# Antibody design notes: ribosomal-protein-alanine N-acetyltransferase (Pseudovibrio sp.)

Target sequence: MATIPIPQTVHIHELAESDAIDLLKFERANKSFFEKWVPARTEDYFELESLKEIIRELVMDEDHFFLVRNEEYQLIGRINLRAAGASTDGGAELGYRIGEAFGGKGFAKASTLALIQHLKAEGGPSSLIAFAAVNNPASSSVLKACGFQQDATGTKSVQLNDQTLTLHKYTRLLEA

Starting antibody, VH then VL: VH: EVQLLESGGDLIQPGGSLRLSCAASGVTSSILQTSWVRQAPGKGLEWVSIIRPNGKIYYADSVKGRFTISRDNSKNTLYLQMHSLRAEDTAVYYCARYLYSRYKFVWGKGTTVTVSS VL: DIVMTQSPSFLSASVGDRVTITCRASQGIKNQLAWYQQKPGKAPKLLIQAAAILESGVPSRFSGSGSGTEFTLTISSLQPEDFATYYCQQYYSSPSTFGQGTKVEIK

The two are predicted to dock like this:
């Protein structure tokens, strides 16, 4: 049945040093794809022994770094949660990246919902924020489908690869 | 937050030796990618030595064979052992650490080395 | 080593002027370039990372652009407190290297 939606089940867990080999493979496979949207990583990120040490730094950070896996337990994405501070207006900033082979299949929505459920269960921050580019309606659609609302007070511009991107801020309250 | 504090700068005669220290604080217990950068009076910034997360070490040609970078993870401290000091080694020495979670370098306040007879 | 070349080495401008400093890498560094401001007797202060990402607390008159081998720092309306020396730094490949600096003087 070519038109039947495939339910998206994902597993989300915090990054650990034991993920280094999977993470290295994932980052190498998606390097060029991710560099279109985010700043390039340094060369150390793509060398196994360096990446293990980098993961040790990330695990000790106040920010939270999550991995997303599919039902076959393949690594399909990452979610980062920047700890709340004055610049985030008290909300934790969410960012995600889904591997190119897994794009357009509902994984971004499933991953974001899984993170929200995890945070509610673990007593996470009181709110989340995220940014979506105005010219990328798929990104804002994912956020809206996950219960985010556009925050009219938060628009920013960033330069990426000789383009100026206008970003809209989105927020979601988690149960207080 | 990560903070870096250099120490060990001094006035020393040519041919002398000094050991600089860079203590890191602010919850991080390991020294991943940390480097020594120096600035001679009235001059620009010059990298001196770097240690990568995997332990690979690089030196500027001007200091090879005379300077040794090392680290002690139990003390969260980076060292620069300097031998055969020359007048041209006179500089403020900074340590700088790349934070992978923040995609940026954090700098110490510097320590001054003066090599003069 | 990747050689970083800044131009100009010196620049004199009036308050309110638009100032442009360029930085050229001897080989491609993608967007792994930082801009620093340094005032006499102080450690370098990070202005921009990843070629274009403005650091928190840095005035919006500062901006960066470029990728690959050509990069630009722009100050849209020069202020008296912008008198300083500016450095670019690549951190794409070890060793991380710096441009020679651009000293900006206010007329």

## The site

The target is the ribosomal-protein-alanine N-acetyltransferase of a Pseudovibrio species, an enzyme that acetylates a ribosomal protein. The binder is an antibody Fv. HC and LC mark its heavy and light chains, and residues without a chain label belong to the target. Antibody numbering is sequential along each chain, not Kabat or IMGT.

All structures here are models, and each change in binding is a computer's estimate from a predicted interface, not a laboratory measurement.

The site is rich in acid. D44, E53 and E57 lie along its helical part, and D61, E62 and D63 follow in a loop. Among them sit less polar surfaces such as I54, with P39, A40 and T42 in a neighboring loop. In the starting model, HC R52 (CDR-H2) forms salt bridges with E43 and D44, and HC R102 (CDR-H3) does the same with D61, E62 and D63. HC Y100 (CDR-H3) lies against I54 and E57 and hydrogen-bonds to D44. The light chain covers P39 and A40 through CDR-L1 and CDR-L2, and reaches E43 through CDR-L3.

Each design below is compared with the baseline, the best design so far.

## HC Y98K / LC S93N

This design pairs a substitution in CDR-H3 with one in CDR-L3, and it scores far below the baseline in the predictions. HC Y98 rests against T42, while the lysine makes only marginal contact with T42 and E57. LC S93 hydrogen-bonds to E43, and the asparagine loses that bond. HC R52 also gives up its salt bridge with E43. Losing the aromatic ring at HC 98 may matter, but the two substitutions are not separated here. The baseline remains the starting antibody.

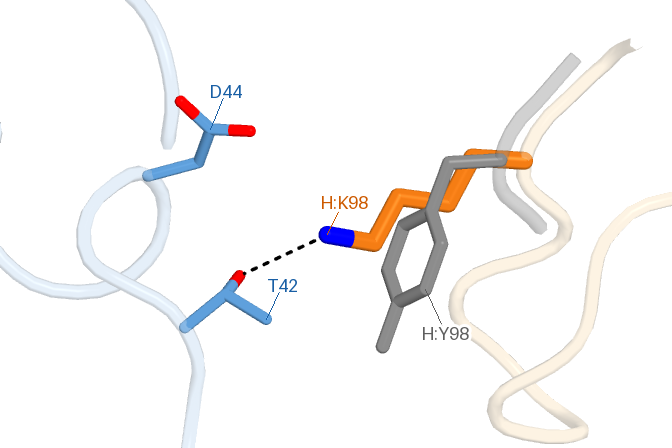
HC Y98K beside T42 and D44, with the old side chain in gray, the new one in orange and target residues in blue. Throughout, dashed lines are the polar contacts of just the one model drawn; a bond that most other predictions lack is treated as absent in the text.

## HC Y98R

Here HC 98 changes alone, to arginine, and predicted affinity falls sharply. The model does not settle on a reliable placement for this design, so there are no new contacts to read. What is lost is the tyrosine's contact with T42. Arginine, like lysine, is positively charged and has no aromatic ring, so the likely inference is that a positive charge cannot stand in for the ring here. The baseline is unchanged.

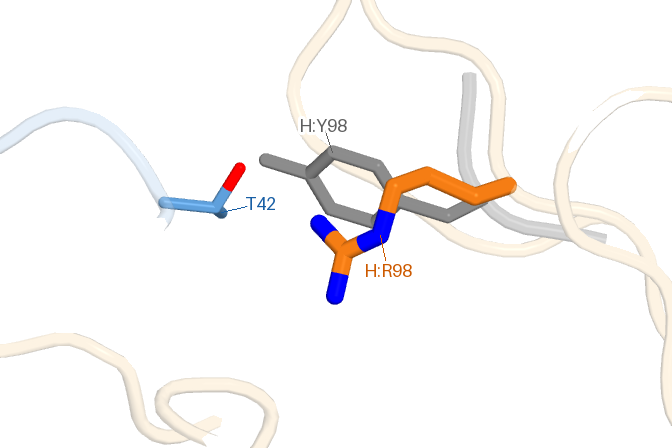
HC Y98R beside T42.

## LC A52G

This single substitution in CDR-L2 is expected to enhance affinity, and the design becomes the new baseline. LC A52 sits against Q159. Glycine has no side chain to do so, and only grazes V158 and Q159. The gains appear elsewhere in the light chain: the backbone of LC G66, a framework residue, hydrogen-bonds to D162, and LC Y92 makes a backbone-to-backbone hydrogen bond with E43. HC R52 loses its salt bridge with E43 but keeps the one with D44. The smaller residue may let the light chain sit slightly differently, though the contacts do not prove it.

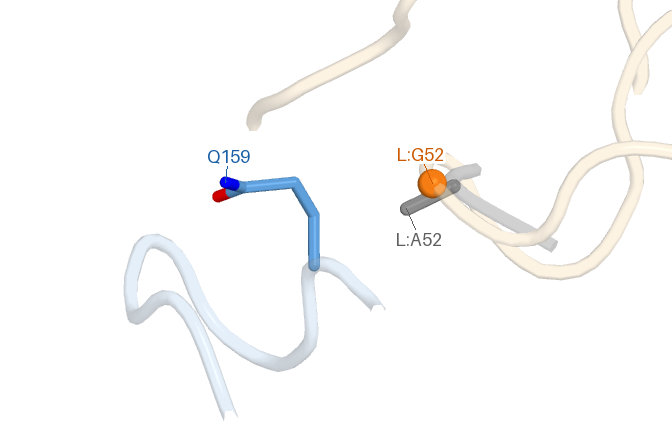
LC A52G beside Q159.

## HC N54V / LC P95V

One substitution falls in CDR-H2 and the other in CDR-L3. Together they are predicted to stabilize the complex, and the baseline moves to this design. HC N54 hydrogen-bonds to E47 and touches E49 and S50. The valine gives up the bond to E47, stays against E49, and forms a backbone hydrogen bond to E53. LC 95 has no lasting contact with the target before or after. Elsewhere, HC R97 gains a salt bridge with E57, HC L32 settles against I54, and the side chain of LC Q32 adds a hydrogen bond to the backbone of R41. These new contacts may outweigh the lost polar one, but the pair cannot be divided into separate contributions.

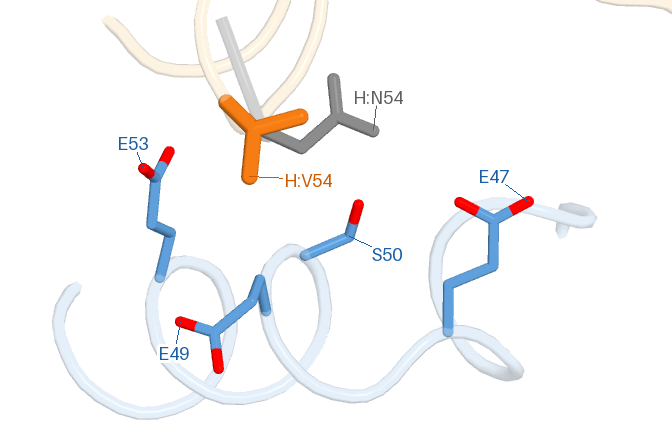
HC N54V beside E47, E49, S50 and E53.

## HC K56S / LC Q32L / LC S96I

With these three substitutions, in CDR-H2, CDR-L1 and CDR-L3, the design scores below the baseline, which stays in place. HC K56 forms a salt bridge with E47, and the serine has no lasting contact. LC Q32 hydrogen-bonds to the backbone of A40 and R41, whereas the leucine keeps only its contact with A40. LC 96 does not reach the target in either form. HC R52 picks up a salt bridge with E47, but HC Y100 loses its hydrogen bond to D44. Removing a positive charge that faces an acidic residue is a plausible cost, though the share of each substitution is unknown.

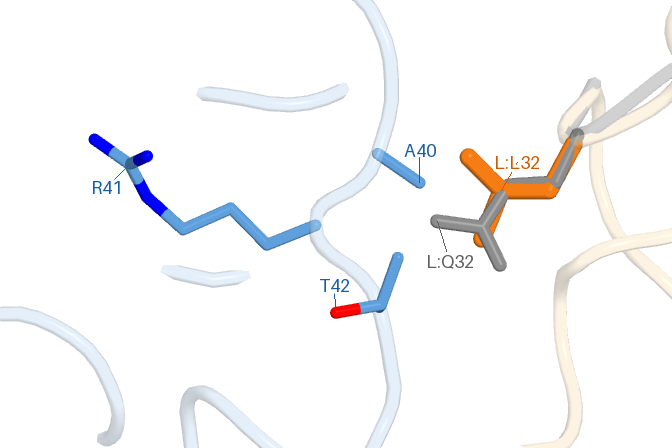
LC Q32L beside A40, R41 and T42.

## HC R52K / HC Y100F / HC S101R

This design changes one CDR-H2 residue and two in CDR-H3, and is predicted to destabilize the complex strongly. HC K52 keeps the salt bridge with D44 that HC R52 makes. HC F100 still lies against I54 and keeps its backbone hydrogen bond to E57, but phenylalanine has no hydroxyl group, and the hydrogen bond to D44 disappears. HC R101 trades a hydrogen bond to D61 for a salt bridge with it, and loses contact with F65. HC R97 also drops its salt bridge with E57. The missing hydroxyl may contribute, but no single substitution can be blamed. The baseline holds.

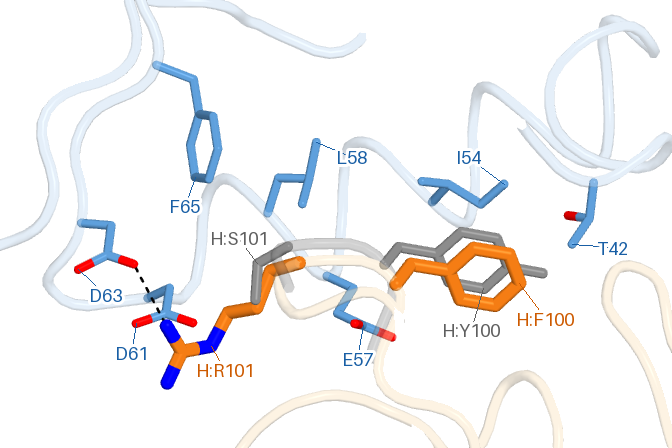
HC S101R and HC Y100F among T42, I54, E57, L58, D61, D63 and F65.

## HC P53D / HC Y100R / LC Y91F

Predicted affinity drops by a large margin when these substitutions in CDR-H2, CDR-H3 and CDR-L3 are combined, so the baseline carries on. In the baseline, HC P53 sits against D44 and S50, HC Y100 contacts D44, I54 and E57, and LC Y91 only brushes T42. The new design has no dependable modelled placement, so its contacts cannot be compared. Aspartate at HC 53 would bring negative charge toward the acidic D44, which is a reasonable suspicion rather than an isolated cause.

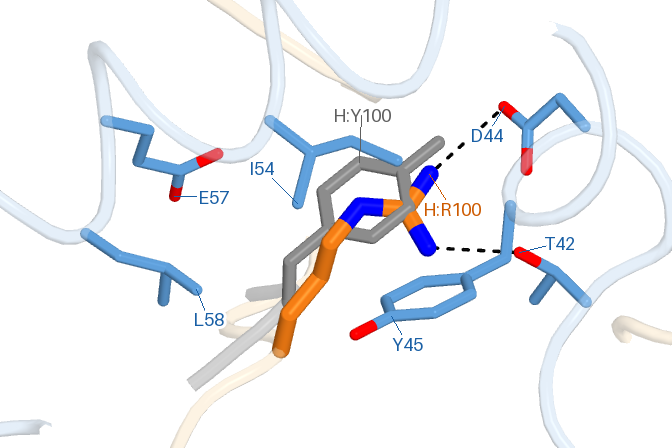
HC Y100R beside T42, D44, Y45, I54, E57 and L58.

## HC L99S / HC Y103E / LC Q32L

Two CDR-H3 substitutions join one in CDR-L1, and the design scores above the baseline and replaces it. HC Y103 has only slight contact with R41 and N80, while the glutamate forms a salt bridge with R41. HC 99 grazes E57 as either leucine or serine. LC L32 loses the hydrogen bonds of LC Q32 to the backbone of A40 and R41, but now covers both A40 and T42. HC S30 (CDR-H1) gains a hydrogen bond to E57. The opposite charges of HC E103 and R41 offer a likely reason, although the three substitutions are tested only together. LC Q32L also appears in a weaker design above, so its effect remains open.

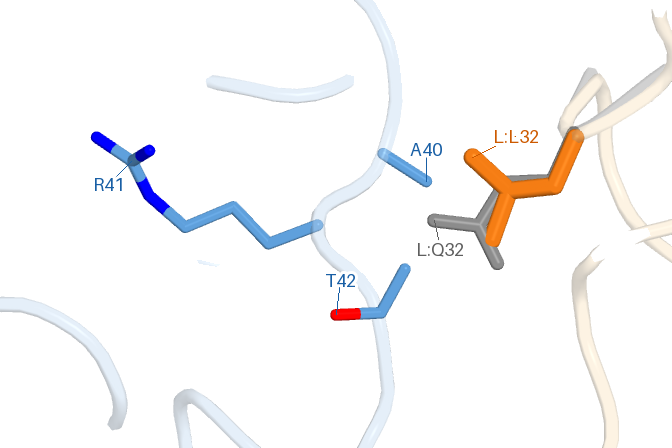
LC Q32L beside A40, R41 and T42.

## HC P53H / HC S99H

Histidine enters both CDR-H2 and CDR-H3, and the design is expected to bind far more weakly than the baseline, which is kept. HC P53 touches D44 and S50, whereas HC H53 touches S50 and E53. HC H99 gains a hydrogen bond to D61, but HC S30 loses its own to E57. The visible contacts do not explain so large a fall. Two bulkier side chains may fit poorly, and the design does not show which matters more.

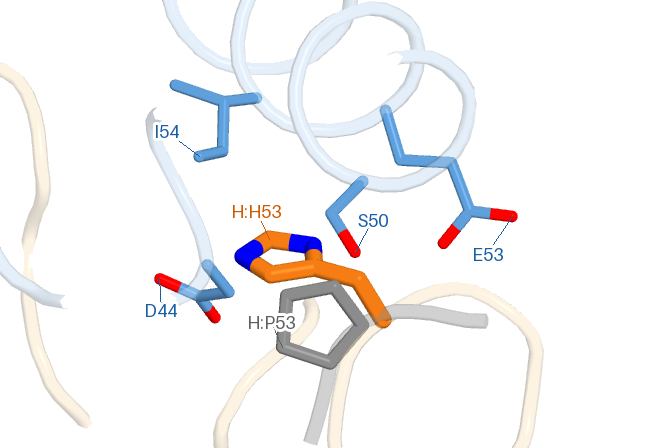
HC P53H beside D44, S50, E53 and I54.

## HC L32K / LC L32D

Both chains change at their own position 32, in CDR-H1 and CDR-L1, and the predictions place this design far below the baseline, which stands. HC L32 lies against E53 and I54. The lysine forms a salt bridge with E53 but also comes near the positively charged R56. LC L32 covers A40 and T42, while the aspartate keeps only A40. HC S30 loses its contacts with E57. Putting a charge where LC L32 makes nonpolar contact may be costly, but the pair leaves that unproven.

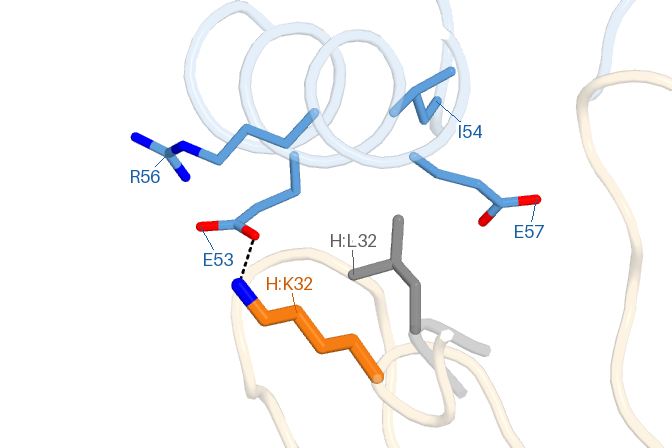
HC L32K beside E53, I54, R56 and E57.

## HC V54S

This lone CDR-H2 substitution leaves predicted affinity about level, and the baseline is retained. HC V54 rests against E49 and makes a backbone hydrogen bond to E53. The serine has only faint contact with S50, and HC Y100 loses its hydrogen bond to D44. In partial exchange, HC P53 moves against I54. The smaller, polar side chain seems to be tolerated, even though the contacts alone would suggest a loss.

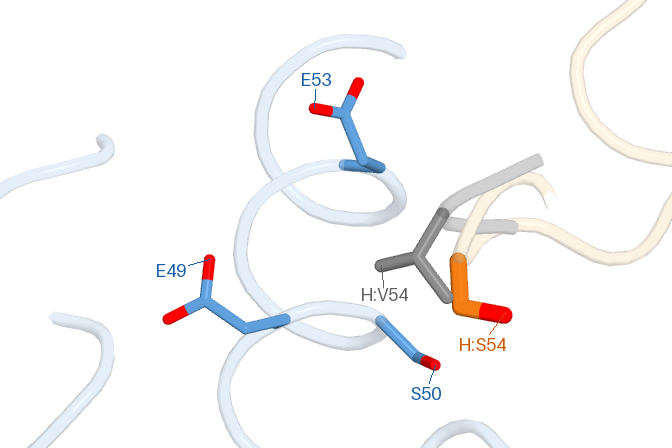
HC V54S beside E49, S50 and E53.

## HC V54H

Histidine at the same position also makes no clear difference to the predicted affinity, so the baseline does not move. HC H54 keeps both the contact with E49 and the backbone hydrogen bond to E53. HC K56 gains a salt bridge with D44, while HC Y98 loses its contact with T42 and HC S30 its packing against E57. These changes may offset one another.

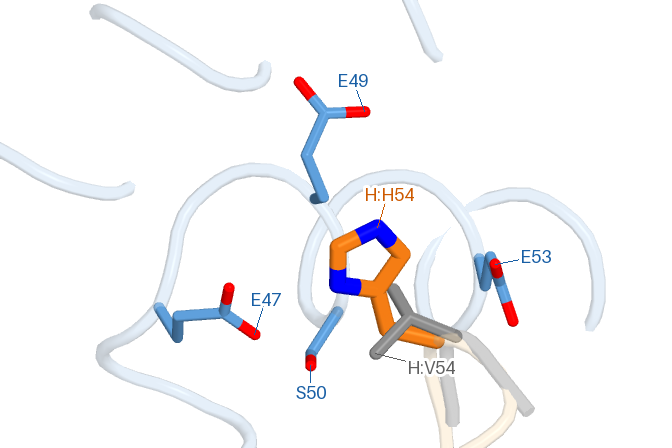
HC V54H beside E47, E49, S50 and E53.

## LC L32V / LC G52L

These substitutions in CDR-L1 and CDR-L2 are predicted to reduce affinity, and the baseline is kept. LC V32 still meets A40 but no longer T42, as expected of a shorter side chain. LC L52 gains contact with Q159 and L160, yet loses the backbone-to-backbone hydrogen bond that LC G52 makes with Q159. HC S30 also loses its contacts with E57. The two effects are not separated.

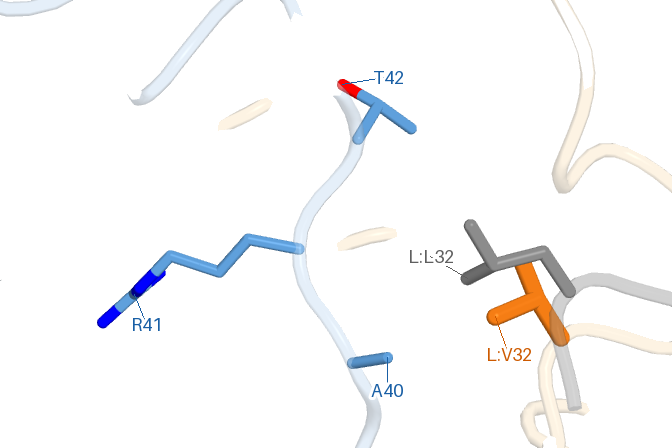
LC L32V beside A40, R41 and T42.

## HC L32R

Arginine in CDR-H1 gives a design that scores level with the baseline, with no meaningful change. HC L32 touches E53 and I54. The arginine instead forms a salt bridge with E53, hydrogen-bonds to its backbone, and reaches E57. Against that, HC S30 loses its contacts with E57 and HC V54 its backbone hydrogen bond to E53. The new charge pairing may simply balance these losses.

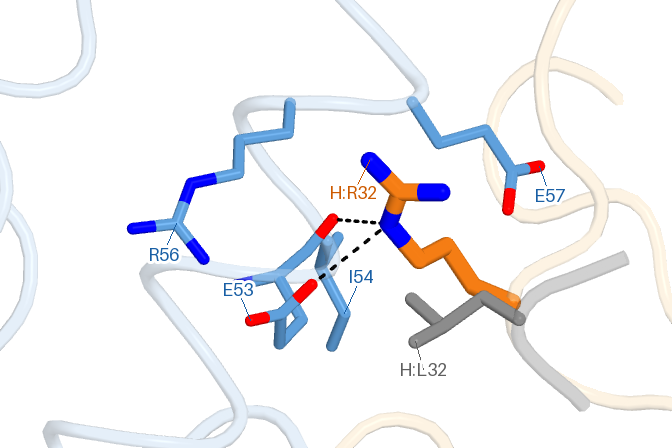
HC L32R beside E53, I54, R56 and E57.

## The final design

The best design is the baseline set by HC L99S / HC Y103E / LC Q32L, which also carries LC A52G and HC N54V / LC P95V. Its predicted affinity is far above that of the starting antibody.

Final antibody, VH then VL: VH: EVQLLESGGDLIQPGGSLRLSCAASGVTSSILQTSWVRQAPGKGLEWVSIIRPVGKIYYADSVKGRFTISRDNSKNTLYLQMHSLRAEDTAVYYCARYSYSREKFVWGKGTTVTVSS VL: DIVMTQSPSFLSASVGDRVTITCRASQGIKNLLAWYQQKPGKAPKLLIQAAGILESGVPSRFSGSGSGTEFTLTISSLQPEDFATYYCQQYYSSVSTFGQGTKVEIK

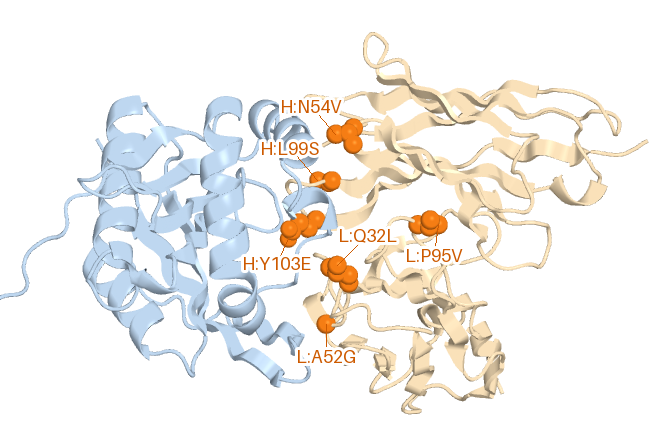
The whole final complex, with the target in pale blue, the binder in pale orange and the side chains that differ from the start as orange spheres.

## What this target wants from a binder

The predictions favor an aromatic residue at HC 98, against T42. Arginine alone is strongly unfavorable there, and lysine does badly in a pair. Tyrosine also looks best kept at HC 100, where it combines contact with I54 and E57 and a hydrogen bond to D44. Phenylalanine and arginine both appear there in much weaker designs, though never alone.

Positive charge suits the acidic surface when it sits in the right place: HC R52 pairs with D44, HC R97 with E57, and HC R102 with E62 and D63. Near R41 the preference may reverse, since HC E103 forms a salt bridge there in the best design. HC K56 is probably worth keeping, but its loss is tested only alongside other changes.

At HC 53, proline is the safer choice, as aspartate and histidine both occur in much weaker combinations. HC 54 is tolerant, with valine, serine and histidine scoring alike. HC 32 accepts leucine or arginine equally.

In the light chain, glycine at LC 52 is favored over alanine, and leucine there appears in a weaker pair. Leucine at LC 32 covers A40 and T42 in the best design, while valine and aspartate belong to weaker ones. What to avoid, above all, is trading a well-placed aromatic contact for charge alone, and probably also placing negative charge against the acidic helix.